Scientist: The target is a putative Se/S carrier protein-like domain-containing protein from Veillonella, and the binder is a nanobody.

Target: MVGGEALENKKLLVVFTSYYFGDKADKLLTELEVPHQLMATPPELYDMCGLSVQIDPSIVEQVQTILKEHKISTSGLFWYEKGELAVPYKD

Starting design: EVQLVESGGGLVQPGGSLRLSCAASGFRIFAYIMSWVRQAPGKGLEWIGRISAIGSTKYNPSLKSLVTISRDNSKNTLYLQMNSLRAEDTATYYCARRDVGFPFLPPDRLDGFDYWGQGTTVTVSS

The two are predicted to dock like this:
Amino acid sequence: MVGGEALENKKLLVVFTSYYFGDKADKLLTELEVPHQLMATPPELYDMCGLSVQIDPSIVEQVQTILKEHKISTSGLFWYEKGELAVPYKD
Amino acid sequence: EVQLVESGGGLVQPGGSLRLSCAASGFRIFAYIMSWVRQAPGKGLEWIGRISAIGSTKYNPSLKSLVTISRDNSKNTLYLQMNSLRAEDTATYYCARRDVGFPFLPPDRLDGFDYWGQGTTVTVSS
Repeated sequence: MVGGEALENKKLLVVFTSYYFGDKADKLLTELEVPHQLMATPPELYDMCGLSVQIDPSIVEQVQTILKEHKISTSGLFWYEKGELAVPYKD
Repeated sequence: EVQLVESGGGLVQPGGSLRLSCAASGFRIFAYIMSWVRQAPGKGLEWIGRISAIGSTKYNPSLKSLVTISRDNSKNTLYLQMNSLRAEDTATYYCARRDVGFPFLPPDRLDGFDYWGQGTTVTVSS
């Protein structure tokens, strides 16, 4: 049950192509009652939009489908833990 | 091209059980909140319940002991299980998709749905 030992408490960070899409995603996920946390994009992702959504890894595929269905543009998906470097998710 | 098609209605005796299906096409049901609503002959629409995008259910309190909403995401199909049916449960049963442009509406608001099925009729009669 313990998956990804160093990543046990890590979350996934969805980074958007613009503030518009990040804001839209936050509102959409809230309306759909999908758990998420809007946050500032970590500094190590400096070349990306400053708005991100943090999610639990267990719902990542559903969130990706939701964002695609609703035409929300993303820049990337990363493993994230506060104080650690973000690591690209395989997609 | 969004479609919702209900099925499984028919004649059932009082005390019986019935499972209704709602096949969705043109969208993924787990990307939306999906609801069941019914309309008895000559009556208004009555909200039955909903299933959230993550699978959490909420029911009309007057019906919650009689109904269970579920889904099969791989078949893109929503279900309504009904038990201990009574004559007053005779109605046309609809599935509906919640419009995501209507934040903060109560889940039982009927003007918050953007697509409806054609309905399937359940008759509870001895």

How does the nanobody sit?

Colleague: All structures and effects here are computed predictions, with nothing measured. Numbering runs sequentially along each chain, not by an antibody scheme. The binder's CDR1 lies against the target's helical Gln62, Thr65, Ile66, Glu69 and His70. CDR2 meets the target loop around Glu33, which forms a salt bridge with binder Arg50. In CDR3, Arg98 pairs with target Glu31, and Val100 rests on target Leu28, Leu32 and His70.

Scientist: Each mutant is compared with its parent, the best binder so far. Is Tyr32→Leu bad news for binding?

Colleague: Yes, predicted binding is weaker. This CDR1 tyrosine lies against target His70, whereas the leucine mutant cannot be placed reliably. A flat ring may suit the histidine better.

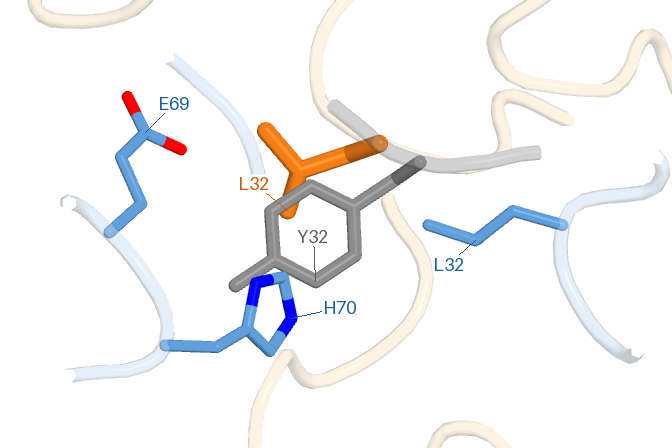
Tyr32→Leu near target Leu32, Glu69 and His70, with the old side chain gray, the new orange and target residues blue. Each close-up shows one of several predicted models, with close polar atoms joined by dashes; only those that persist from model to model count as bonds in the text.

Scientist: What do Val100→Pro and Phe102→Ala do to the interaction?

Colleague: Nothing notable; it is predicted to hold. In CDR3, proline keeps valine's contacts with target Leu28 and His70 but loses Leu32. Phe102 only grazes target Glu31, which may be why alanine can give that up.

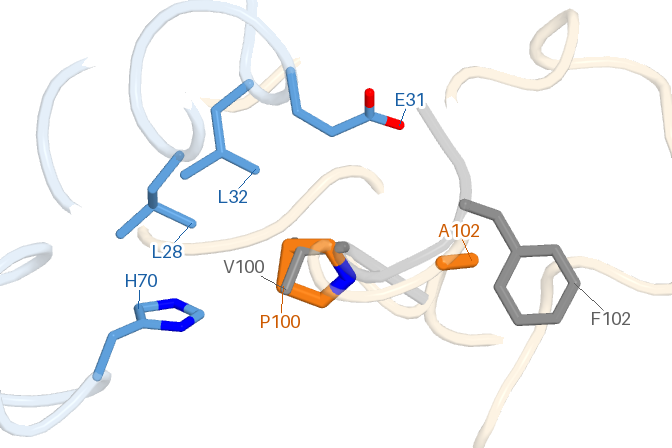
Val100→Pro and Phe102→Ala with target Leu28, Glu31, Leu32 and His70.

Scientist: Before I order Ser52→Ala, does it hurt binding?

Colleague: No, it is modelled as essentially neutral. Either CDR2 residue just brushes target Leu32 and Glu33. Elsewhere, binder Tyr32 gains contact with target Glu69, while binder Arg98 loses its salt bridge.

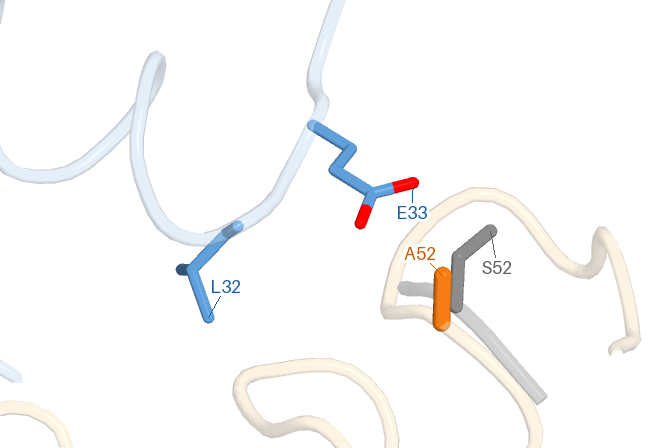
Ser52→Ala beside target Leu32 and Glu33.

Scientist: If I drop Phe30→Leu with Ser56→Asn, would I miss a better binder?

Colleague: Yes, it is predicted to bind better and becomes the parent. In CDR1, leucine stays on target Thr65 but loses phenylalanine's contacts with Gln62, and binder Arg28 leaves target Thr65. Neither residue at CDR2 position 56 makes lasting contact, so the contacts don't explain the gain.

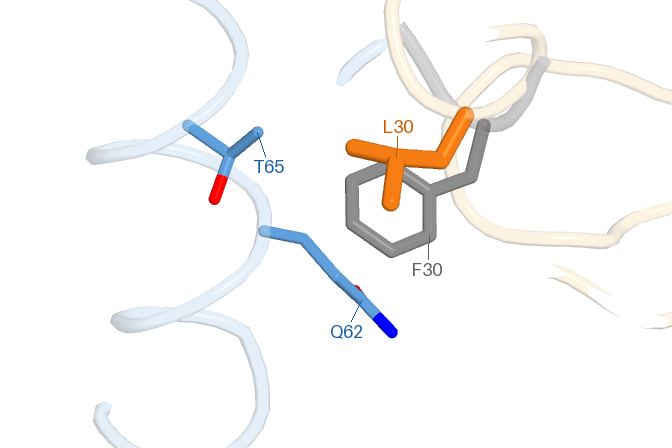
Phe30→Leu with target Gln62 and Thr65.

Scientist: Is Phe27→Ala with Ala31→Leu bad news?

Colleague: Yes, very bad news for predicted binding, and no dependable pose emerges. Both sit in CDR1. Phe27 only skims target Glu69, but Ala31 nestles against target Ile66 and Glu69, with a backbone hydrogen bond to His70. Leucine may not fit there.

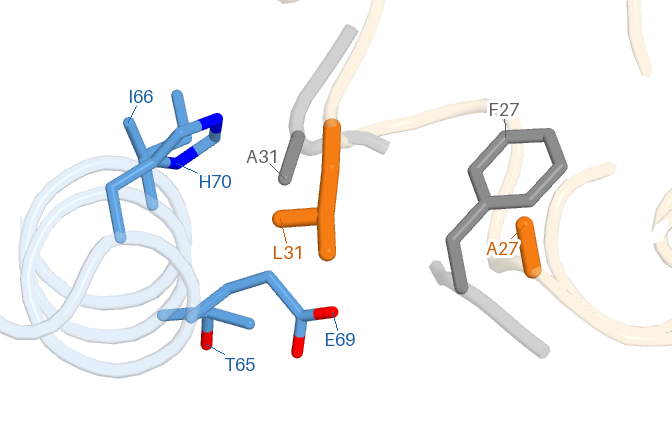
Ala31→Leu and Phe27→Ala with target Thr65, Ile66, Glu69 and His70.

Scientist: Tell me what Ala31→Arg with Phe104→His does to the interaction.

Colleague: It loosens greatly in the prediction. The parent has Ala31 against the target helix and CDR3's Phe104 on target Glu31; the mutant's placement is uncertain. Arginine could in principle pair with target Glu69, but its length probably gets in the way.

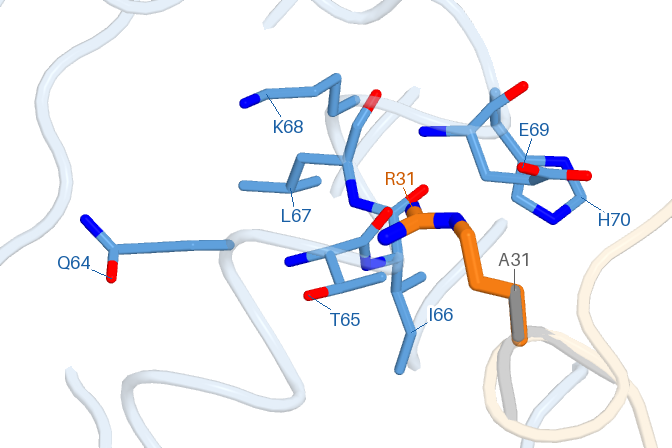
Ala31→Arg, overlaid on the parent's pose, with target Gln64 through His70.

Scientist: Before Arg28→Asn with Ile54→Ala goes on the order sheet, does binding suffer?

Colleague: No, expected binding is about level. In CDR1, asparagine keeps the backbone hydrogen bond to target Glu69 and touches Thr65. In CDR2, alanine trades target Val34 and Pro35 for Glu33. Binder Leu30 and Ser52 gain hydrogen bonds while Ile33 and Val100 lose packing, perhaps balancing out.

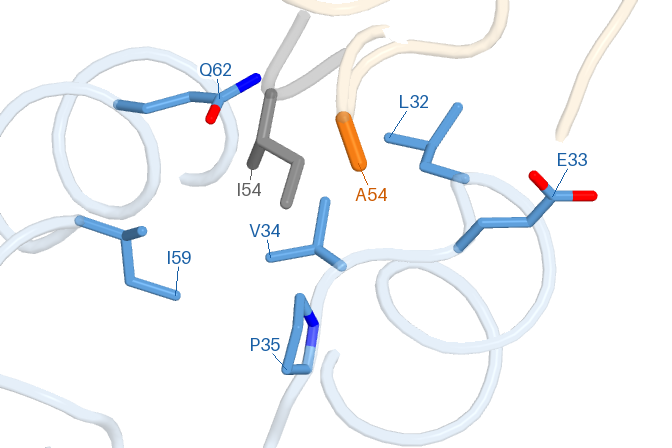
Ile54→Ala near target Leu32, Glu33, Val34 and Pro35.

Scientist: Would skipping Phe27→His with Phe102→Ile cost me a better binder?

Colleague: No, it is predicted to bind about the same. Before and after, position 27 merely brushes target Glu69 and position 102 target Glu31, suggesting both are peripheral. Binder Arg28 regains target Thr65.

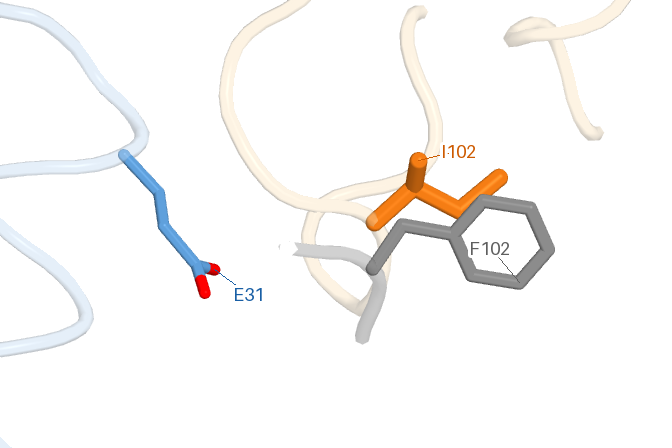
Phe102→Ile beside target Glu31.

Scientist: May I ask whether Ala31→Ile with Val100→Ser is bad news?

Colleague: It is: computed binding falls sharply, with no trustworthy pose. Branched isoleucine may crowd target Ile66 and Glu69, while polar serine seems ill suited to valine's place on target Leu28 and Leu32. Either could contribute.

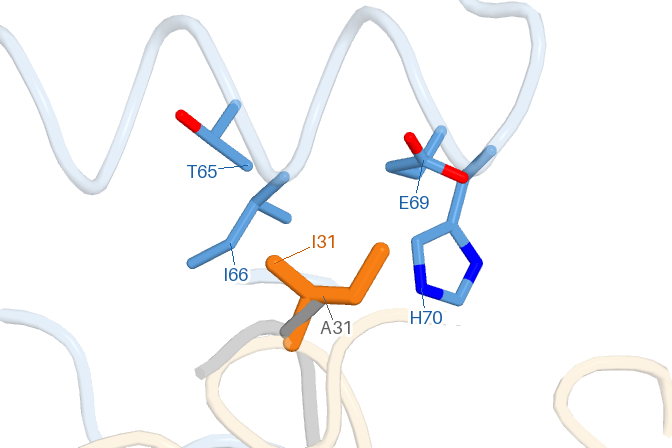
Ala31→Ile with target Thr65, Ile66, Glu69 and His70.

Scientist: How do Phe102→Leu and Phe104→Asp affect the interaction?

Colleague: It holds in the prediction. Position 102 still grazes target Glu31, and aspartate loses Phe104's packing there. Neither CDR3 ring appears necessary.

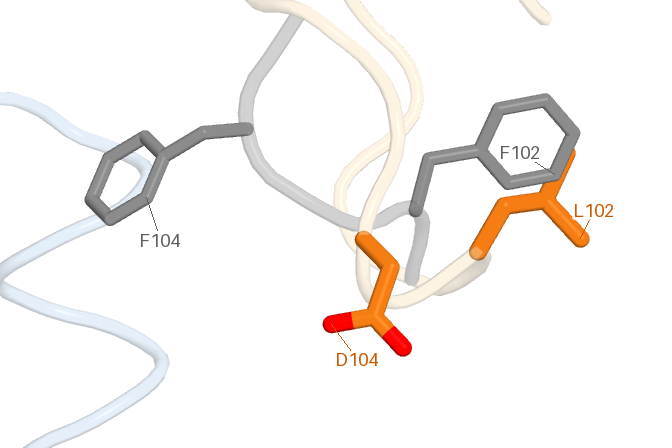
Phe104→Asp and Phe102→Leu, with the parent overlaid on the mutant's pose.

Scientist: Before I order Ala31→Tyr, does it hurt?

Colleague: Yes, predicted binding suffers badly, and the nanobody finds no settled position. This swap isolates position 31, supporting the idea that alanine's space against target Ile66 and Glu69 cannot take bulk.

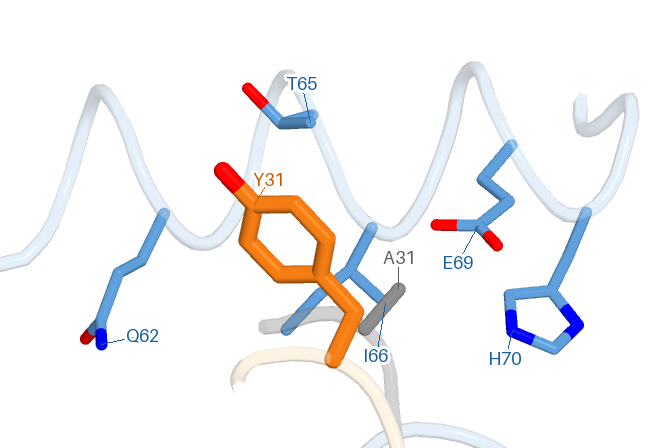
Ala31→Tyr with target Gln62, Thr65, Ile66, Glu69 and His70.

Scientist: I'm tempted to drop Ile33→Thr with Ile54→Gly. Would I miss a better binder?

Colleague: Yes, predicted binding is far better, making this the parent. In CDR1, Ile33 lies against target Leu32 and Glu33, whereas threonine only brushes Leu32. In CDR2, glycine exchanges packing on target Val34 and Pro35 for a backbone-to-backbone hydrogen bond with Leu32. Binder Leu30 regains target Gln62 and Arg28 regains target Thr65, though Val100 leaves target Leu32. Glycine's flexibility may let the backbones approach, but neither swap is tested alone.

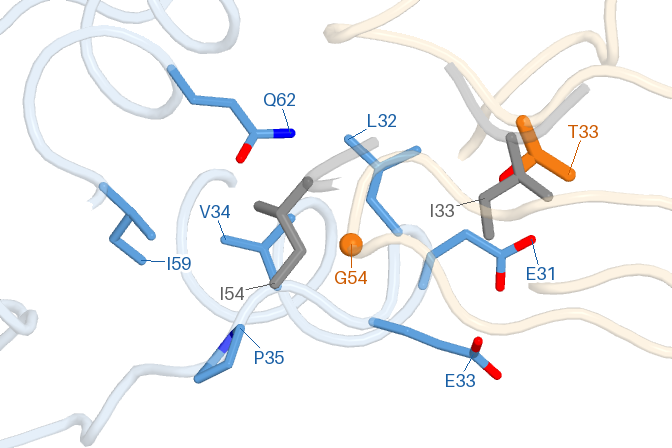
Ile54→Gly and Ile33→Thr with target Glu31 through Pro35, Ile59 and Gln62.

Scientist: Is Ala31→Leu with Phe104→Asp bad news for this parent?

Colleague: Yes, modelled binding is much weaker and the pose unreliable. Phe104 has no stable contact here, and aspartate is tolerated there in an earlier mutant, so leucine crowding target Ile66 and Glu69 is the likelier cause.

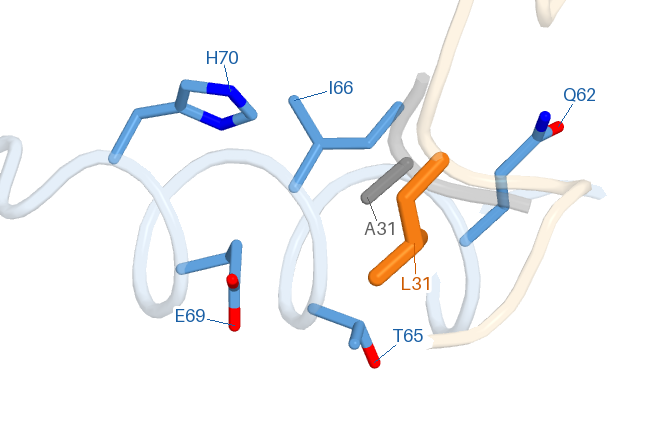
Ala31→Leu with target Gln62, Thr65, Ile66, Glu69 and His70.

Scientist: Say what Phe102→Leu with Phe104→Gly does to the interaction.

Colleague: Nothing notable is predicted. Neither parent ring holds the target steadily. Leucine skims target Glu31 and glycine makes a backbone hydrogen bond to it, without evident benefit.

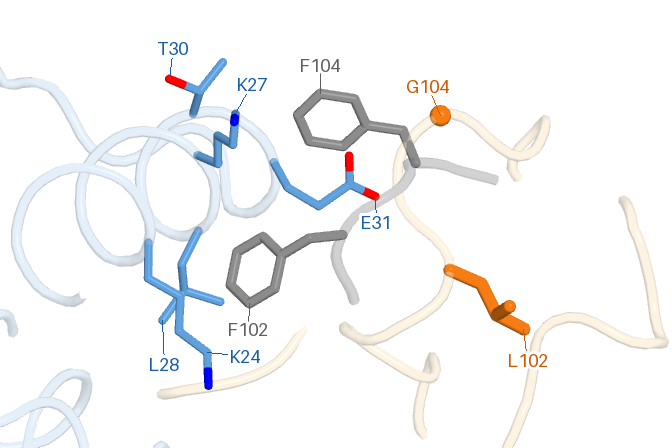
Phe104→Gly and Phe102→Leu near target Lys24, Lys27, Leu28, Thr30 and Glu31.

Scientist: Before I order Leu30→Arg with Val100→Ile, does it hurt binding?

Colleague: Yes, severely, by the prediction. Arginine keeps leucine's contacts with target Gln62 and Thr65 and adds a salt bridge to Glu61. Isoleucine, like valine, rests on target Leu28 and His70, and binder Ala31 gains target Thr65. These contacts leave the loss unexplained.

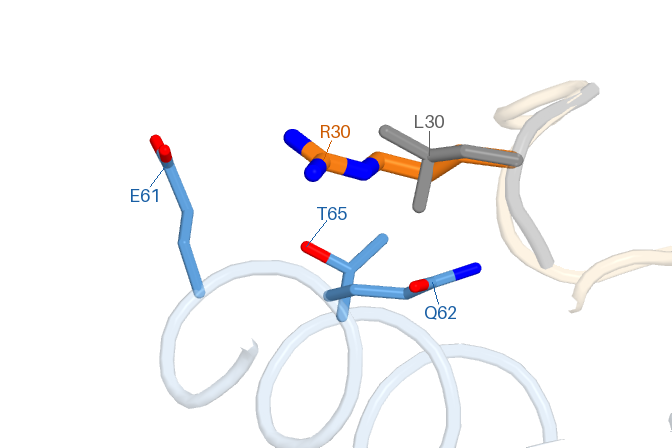
Leu30→Arg with target Glu61, Gln62 and Thr65.

Scientist: Would leaving out Asp99→Lys mean missing a better binder?

Colleague: Yes, it is expected to bind better and becomes the parent. In CDR3, aspartate makes no lasting contact; lysine lightly touches target Glu31, and binder Gly101 gains a backbone hydrogen bond to that glutamate. Reversing the charge may ease the loop's approach to this acidic patch.

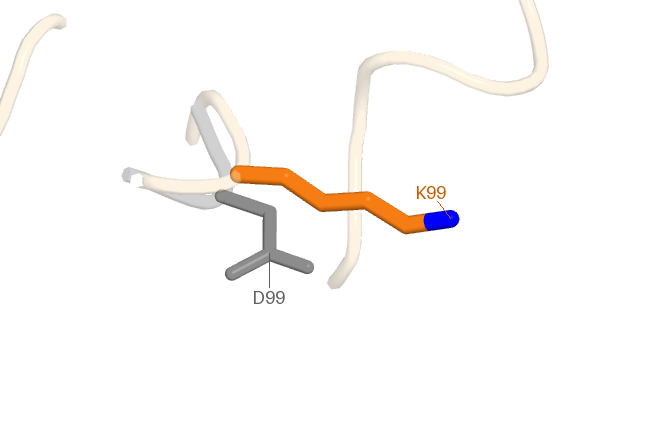
Asp99→Lys in close-up.

Scientist: Is Leu30→Tyr with Ala53→Glu bad news?

Colleague: Yes, predicted binding drops steeply, leaving no credible pose. The parent's Leu30 sits on target Gln62 and Thr65, while CDR2's Ala53 presses against target Leu32 and makes backbone hydrogen bonds to it and Gln62. Glutamate may bring bulk and negative charge too near target Glu33, though tyrosine could also contribute.

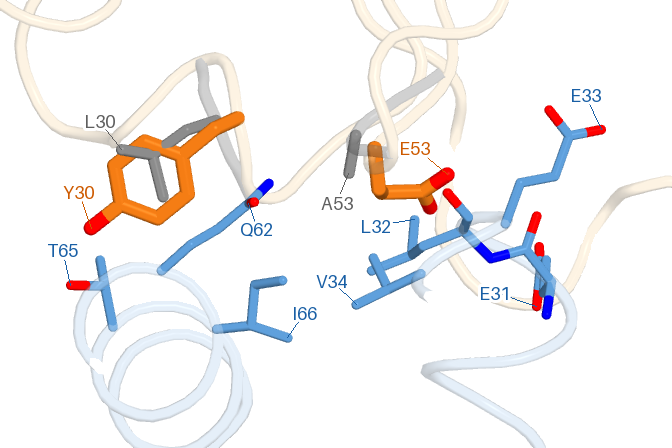
Ala53→Glu and Leu30→Tyr, overlaid on the parent's pose, near target Leu32, Glu33, Gln62 and Thr65.

Scientist: Which design is best overall?

Colleague: The one carrying Phe30→Leu, Ile33→Thr, Ile54→Gly, Ser56→Asn and Asp99→Lys. It is predicted to bind far better than the start, with a confidently modelled interface.

Final design: EVQLVESGGGLVQPGGSLRLSCAASGFRILAYTMSWVRQAPGKGLEWIGRISAGGNTKYNPSLKSLVTISRDNSKNTLYLQMNSLRAEDTATYYCARRKVGFPFLPPDRLDGFDYWGQGTTVTVSS

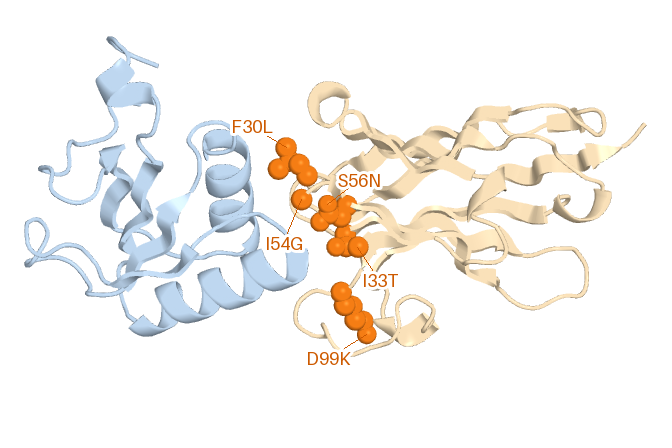
The final complex, with the target pale blue, the binder pale orange and side chains that differ from the start as orange spheres.

Scientist: So what does this target want from a binder?

Colleague: The predictions favor a CDR1 fitted closely to the helix: Leu30 on target Gln62 and Thr65, a small Ala31 against target Ile66 and Glu69, and an aromatic Tyr32 on target His70. They favor compact Ala53 and Gly54, alongside binder Thr33, with the CDR2 backbone bonded to that of target Leu32. The binder's basic Arg50 and polar Ser52 and Asn56 engage target Glu33. In CDR3, they favor nonpolar Val100 on target His70 and lysine over aspartate at 99, while positions 102 and 104 tolerate varied side chains.

Above all, they argue against enlarging binder Ala31. They also disfavor leucine at binder position 32, and the pairs Leu30→Arg with Val100→Ile and Leu30→Tyr with Ala53→Glu.